Designing a minibinder for adenosylcobinamide kinase

A phenylalanine sits on a loop of adenosylcobinamide kinase, its aromatic ring just ahead of a helix rich in charged residues. This enzyme, from unclassified Elusimicrobiota, is our target, and our binder is a helical protein of 70 residues. Every structure and binding outcome here is computed, not measured.

Target sequence: MSEFILITGGARSGKSTYARLRGEALPGPRTYVATCPVAFDAEMDARIASHKKDRDPKIWQTIEELKELPAVISQLHIQKVILVDCLTLWLYNFMREAKAGKLTFDEDMAKACCLELAEAARNFPGTILVITNELGSGIVPIVPAGRMYRDMVGRCNQILASAANEVVLTVCGQALKIKG

Starting binder: SAADRMRDEYEKEARRILDKMEKAMAEDGDPDIIEDYALRAAIIIEKGGDDSPDLVAELRRLWEEYEERQ

Folding the sequences together gives this model.
């Protein structure tokens, strides 16, 4: 009845394509939740428009939500499919907001946010697909803040994977079910 | 392909962010802003598939230059 699917993988692994096609194979209605920051800067409009072009609006409703994923998931209770793209940027949005307010967003706070998201995802009556990243040996660790972020994402991935009914690893464009 | 088009857009965004990072460094800008640009660039390069060795090299160069100034 309720199905929580976590999709993870490294760079060029095919995560987003896999998740979108998986959601399209299920009966609608379907909502795509973009956590991609609306406000990286004022020059982002073309990127947002291009993301919308890849999704058929007859198949997907698109909403943007940077931080309040548990609340949004609860509000979308009549949807059959939710696709969250992605956990990685969702966590970054918290870090960025905290830094702007001269506060700290640490691993314990991230764990608390992820536990709340996991609860909402498990309680969603349809299918929810959450995209995340394997950031281990990628580009993000080049900077010190990136190493902390990588570790935070990794811990949150473990929390979400523990709550998920299914975990899919994409690699080389192929999907491997590692849980479920 | 849709995958190629999305990769191209991530590369454009990453390059835009790196240009902003370099400009902020040249102006002796706020370290928190420079470091945020570096992290944003890293995230976007990773999301775009990180097969842009010139973008990876540029981020590494800018970061090493920034670190030396600290």
């Amino acid at each position: 009845m309720s199905e929580f699917i976590l999709i993870t993988g490294g760079a060029r692994s095919g995560k987003s394509t896999y998740a979108r096609l998986r959601g399209e194979a299920l009966p609608g209605p379907r909502t795509y939740v973009a956590t991609c920051p609306v406000a990286f800067d004022a020059e982002m409009d073309a990127r947002i428009a291009s993301h919308k072009k890849d999704r058929d609006p007859k198949i997907w409703q698109t909403i943007e939500e940077l931080k309040e994923l548990p609340a949004v998931i609860s509000q979308l209770h009549i949807q059959k499919v939710i696709l969250v793209d992605c956990l990685t940027l969702w966590l970054y949005n918290f870090m960025r907001e905290a830094k702007a307010g001269k506060l700290t967003f640490d691993e314990d706070m991230a764990k608390a946010c992820c536990l709340e998201l996991a609860e909402a995802a498990r309680n969603f009556p349809g299918t929810i697909l959450v995209i995340t990243n394997e950031l281990g040996s990628g580009i993000v660790p080049i900077v010190p803040a990136g190493r902390m972020y990588r570790d935070m994402v990794g811990r949150c991935n473990q929390i979400l994977a523990s709550a998920a009914n299914e975990v899919v690893l994409t690699v080389c464009g192929q999907a491997l079910k590692i849980k479920g | 392909s849709a995958a190629d088009r999305m990769r191209d857009e991530y590369e454009k965004e990453a390059r835009r962010i790196l240009d902003k990072m370099e400009k902020a460094m040249a102006e002796d800008g706020d370290p928190d802003i420079i470091e945020d640009y570096a992290l944003r660039a890293a995230i976007i390069i990773e999301k775009g598939g990180d097969d842009s060795p010139d973008l990876v090299a540029e981020l590494r160069r800018l970061w090493e230059e920034y670190e030396e100034r600290q």

That phenylalanine is the target's F40. Substitutions are always in the binder, and each round is compared with the parent, the best design so far. The starting design has no reliably modelled binding position.

Round one makes M6V and E9D in the first helix, and predicted binding is unchanged. Both side chains get shorter, but the binder still finds no definite placement, so there are no contacts to interpret. We keep the starting design.

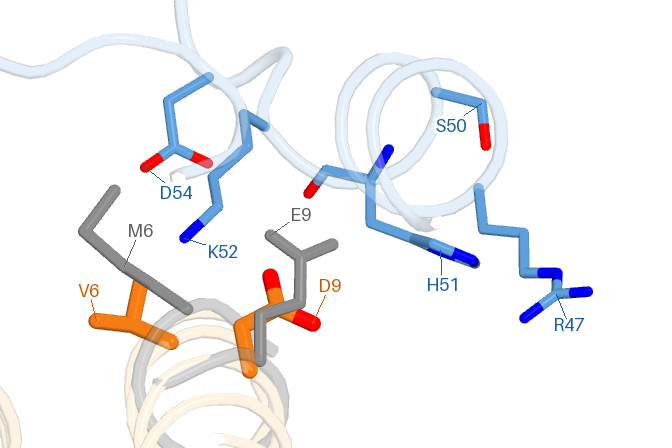
Binder substitutions E9D and M6V with target R47, S50 and H51, showing old side chains in gray, new ones in orange and target residues in blue. Only one of the repeated predictions is pictured each time, with dashes for its possible hydrogen bonds; some don't hold up in repeat predictions, and the text doesn't count them.

With M6E and R40M, in the first and second helices, the binder is predicted to bind more tightly. A defined complex appears, in which M40 nestles against the target's P37, F40 and Y92, while E6 only grazes target S16. A flexible, nonpolar methionine plausibly suits those rings better than a charged arginine, though the two substitutions are not tested apart. This becomes the parent.

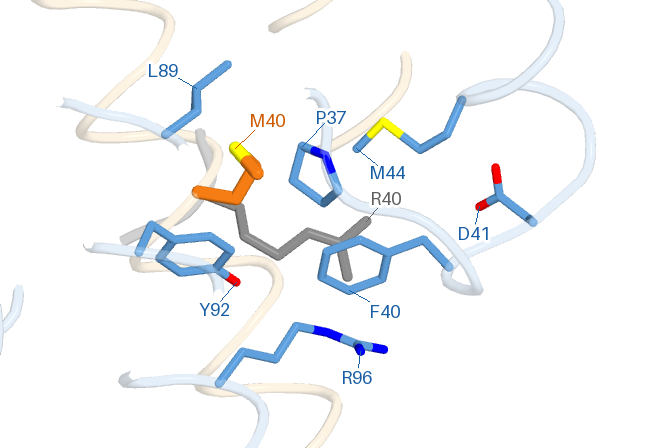
Binder R40M with target P37, F40 and Y92.

Round three pairs I45R in the second helix with D50I in the following loop, and predicted binding stays about level. Both old residues lean on target I139, whereas R45 only brushes it and I50 has no lasting partner. A new salt bridge from binder E9 to target R47 may offset the losses. The parent stays.

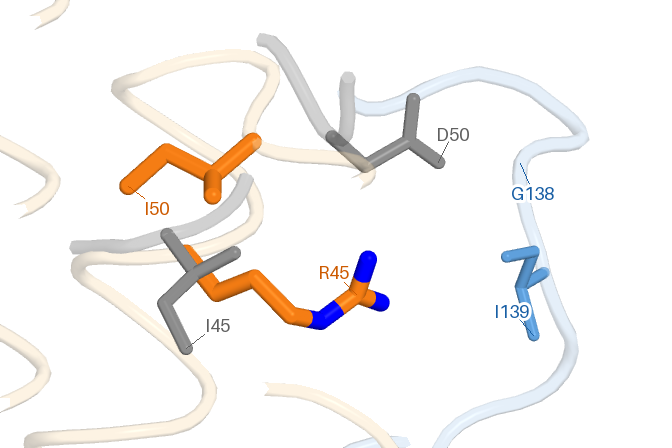
Binder I45R and D50I with target G138 and I139.

Next come E13Y in the first helix and D36E in the second, with no real change in predicted binding. Y13 trades a salt bridge to target R47 for contact with target M44 and a hydrogen bond to the backbone of target P37. E36 keeps the bridge to target R96, loses the one to K99 and hydrogen-bonds to Y92. Neither is retained.

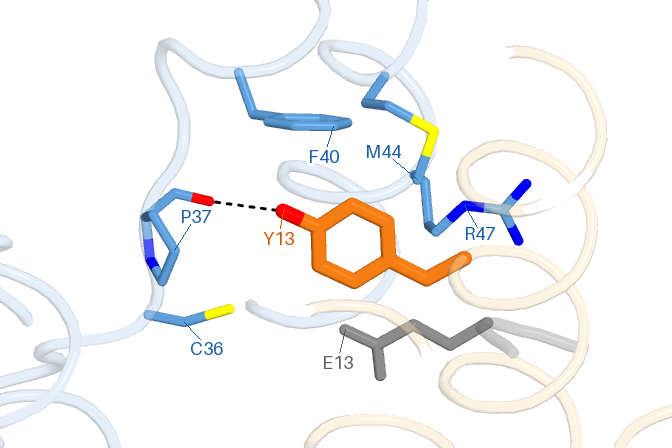
Binder E13Y with target P37, M44 and R47.

Round five tries E13L alone, and predicted binding is again unchanged. Leucine gives up the bridge to target R47 and settles against target M44 and I48. Apparently nonpolar contact can stand in for the charge pair here. We keep the parent.

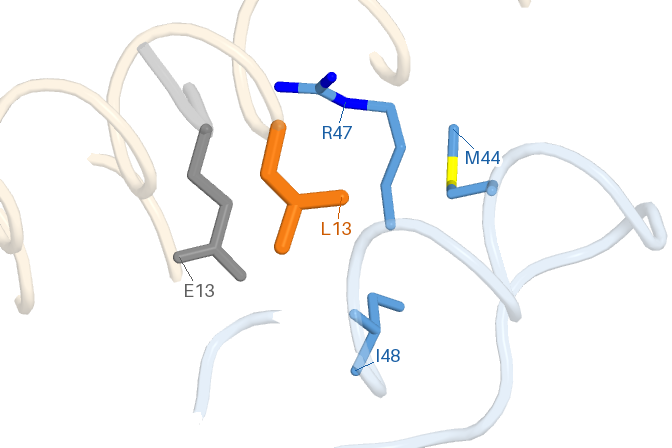
Binder E13L with target M44, R47 and I48.

With E9G and D36G, the design is expected to bind about as well as the parent. Position 9 loses its hydrogen bond to target S50. Position 36 loses contact with target F40 and its bridges to R96 and K99, though its backbone now hydrogen-bonds to Y92. These acidic side chains seem dispensable in this parent, which remains in place.

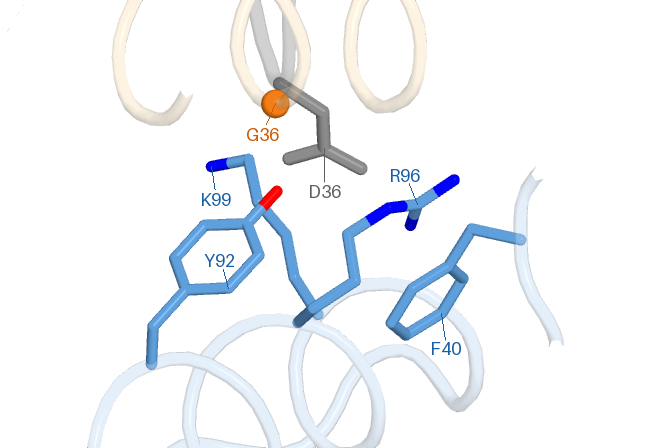
Binder D36G with target F40, Y92, R96 and K99.

Round seven introduces A38Y in the second helix and D51Y in the loop, and predicted binding is weaker. In the parent, A38 lightly touches target V143 and D51 pairs with target R12. The variant has no dependable placement. Crowding by the rings or the lost charge pair could be responsible, and we discard both substitutions.

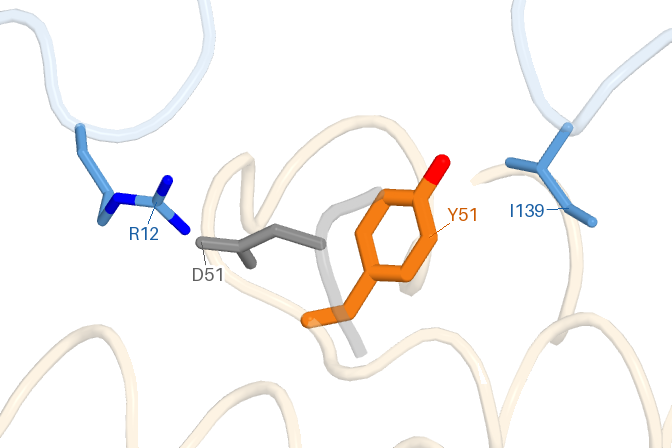
Binder D51Y with target R12 and I139, the variant laid onto the parent's pose.

Y37F and M40P, both in the second helix, are expected to reduce affinity. Both original residues lie against target F40, with M40 also reaching P37 and Y92, and the variant no longer docks convincingly. Proline is the likelier cause, since it disrupts a helix's backbone hydrogen bonds, but the lost tyrosine hydroxyl may matter too. The parent stands.

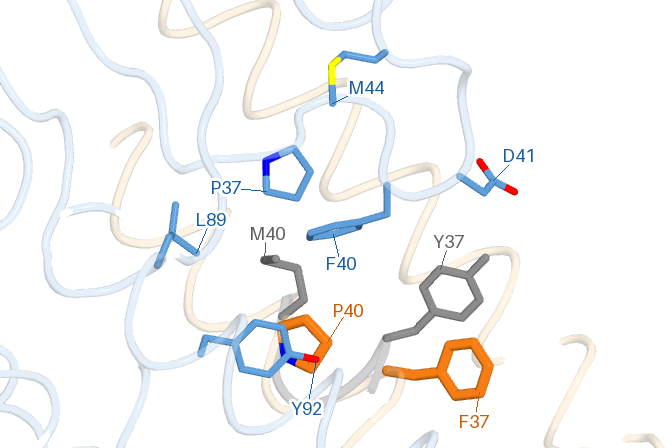
Binder M40P and Y37F with target P37, F40 and Y92.

Round nine combines E13D with E46L in the second helix, and predicted binding is improved. The shorter D13 preserves the salt bridge to target R47. E46 had hydrogen-bonded to the backbone of target G136, I139 and V140; leucine instead rests against target P141 and R150. Placing a hydrocarbon beside this largely nonpolar loop may help, though the credit belongs to the pair. Both are carried forward.

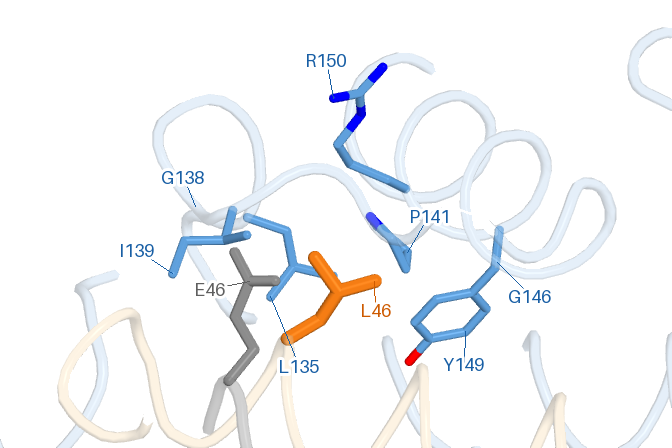
Binder E46L with target I139, P141 and R150.

A3Y and A42Y, in the first and second helices, leave predicted binding much as it was. Y3 adds a hydrogen bond to an existing contact with target R12. Where A42 skims the surface, Y42 lies against target I139, P141 and G146 and hydrogen-bonds to the I139 backbone. Meanwhile binder L46 loses P141 and binder R16 loses its bridge to target D41, perhaps cancelling the gains. The alanines stay.

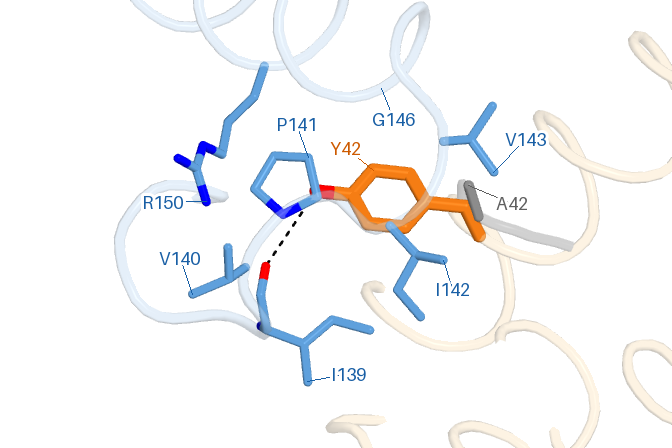
Binder A42Y with target I139, P141 and G146.

In round eleven, R16E and K20I in the first helix give a design predicted to bind more weakly. The parent's R16 bridges to target D41 and E43, and K20 touches D41. The variant loses any well-defined placement. A glutamate facing two acids would probably be repelled, although K20I may contribute. We keep neither.

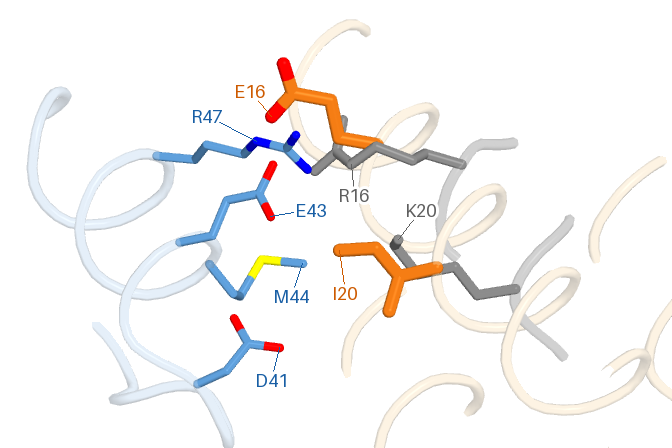
Binder R16E and K20I with target D41, E43 and R47.

The single substitution I43V, in the second helix, is expected to enhance affinity. Valine touches target Y92 and Y149 just as isoleucine does, and far away, binder E6 gains a hydrogen bond to the backbone of target R12. The smaller side chain may let the binder seat better, but the local contacts do not explain the gain. This is the new parent.

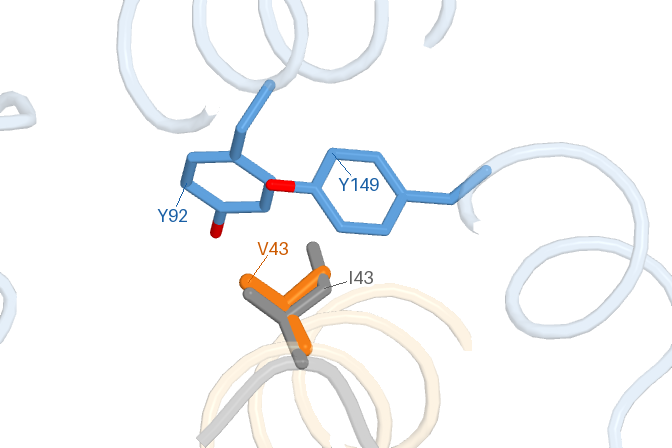
Binder I43V with target Y92 and Y149.

Round thirteen makes R60I in the third helix, and predicted binding is reduced. Either side chain contacts target I142. Binder W63 gains a hydrogen bond to that residue's backbone, but binder A38 and L46 lose target V143 and P141, respectively. That suggests an unhelpful shift along the target loop, and we keep the arginine.

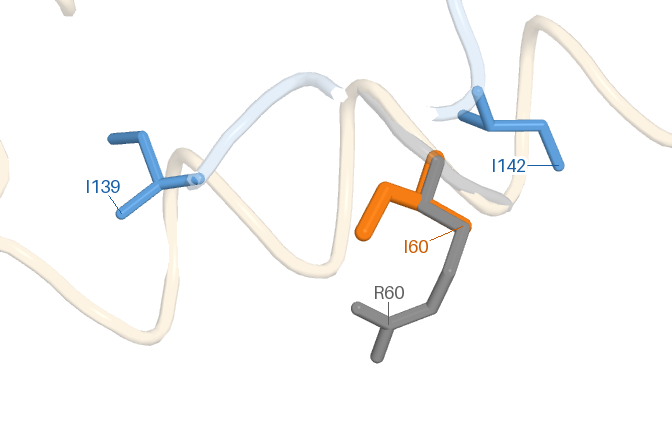
Binder R60I with target I139 and I142.

With R16Y and, in the second helix, L39Q, the design is expected to be a far weaker binder. Y16 touches target E43, M44 and R47, but offers D41 only a hydrogen bond in place of a salt bridge. Q39 stays against target Y92 and A145 while losing M95, and binder A3 and E6 let go of target R12. Removing the charge and putting an amide in a nonpolar patch could both be costly. Both are dropped.

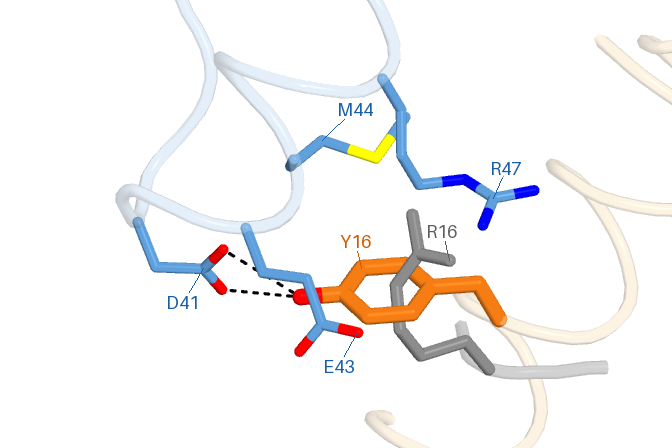
Binder R16Y with target D41, E43, M44 and R47.

Round fifteen makes K47N near the end of the second helix, and predicted binding is stronger. Lysine hydrogen-bonds to target T88 and N133 and touches L89. Asparagine gives up L89, keeps both polar partners and adds a hydrogen bond to target Y149. A short, neutral amide that can both donate and accept seems to suit this cluster better. We carry it forward.

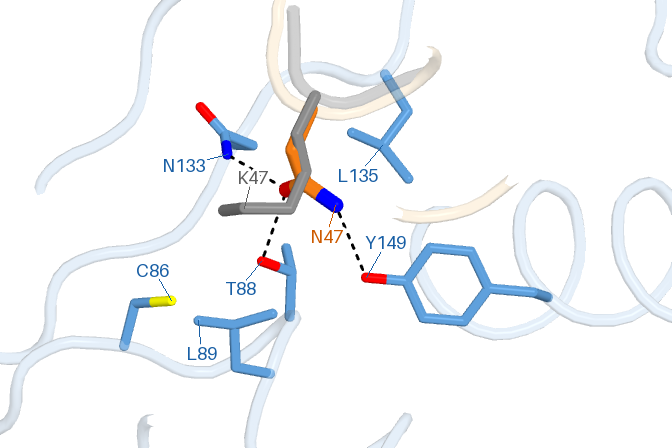
Binder K47N with target T88, N133 and Y149.

With K20A and D50I, the binder is predicted to bind more tightly. Position 20 moves from target D41 to F40, where binder I17 joins it. I50 only grazes target I139, whereas aspartate contacted G138. Binder E6 and D36 gain bridges to target R12 and R96, respectively, while binder D51 loses its bridge to R12. Closer packing around F40 may explain the gain, but neither substitution is isolated. Both are kept.

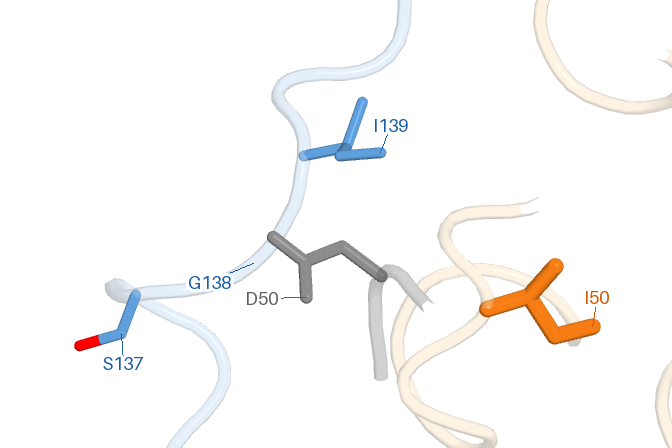
Binder D50I with target G138 and I139.

That design is the best overall, carrying M6E, E13D, K20A, R40M, I43V, E46L, K47N and D50I. Its interface is confidently modelled, and its predicted binding is far stronger than that of the start.

Final binder: SAADRERDEYEKDARRILDAMEKAMAEDGDPDIIEDYALMAAVIILNGGIDSPDLVAELRRLWEEYEERQ

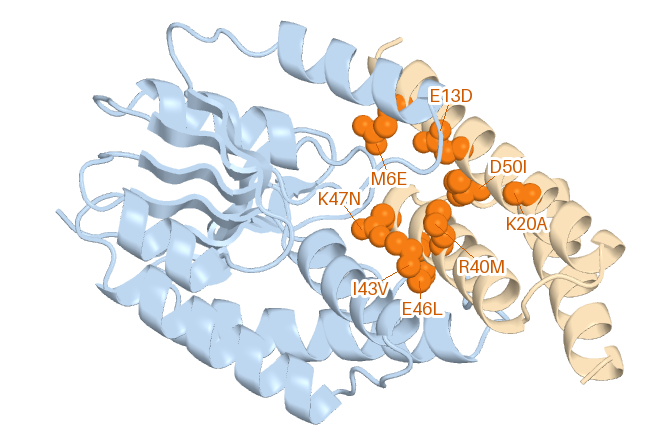
The final complex, with the target in pale blue, the binder in pale orange and side chains that differ from the start as orange spheres.

So what does this target want? The predictions favor a largely nonpolar second helix, with binder L39, M40, V43 and L46 covering target F40, Y92, M95, P141 and Y149. Binder I17, A20 and Y37 complete the surroundings of F40, while the third helix covers the target from I139 to P144. The clearest preferences, from single substitutions, are valine over isoleucine at binder position 43, asparagine over lysine at 47, and arginine over isoleucine at 60.

Around that core, the predictions favor complementary charges: binder R16 facing target D41 and E43, and binder acids facing target R12, R47, R96 and K99, although positions 9, 13 and 36 tolerate alternatives. On the evidence of paired substitutions, they argue against replacing R16, placing proline at 40, making 39 polar, or putting tyrosines at 38 and 51 together.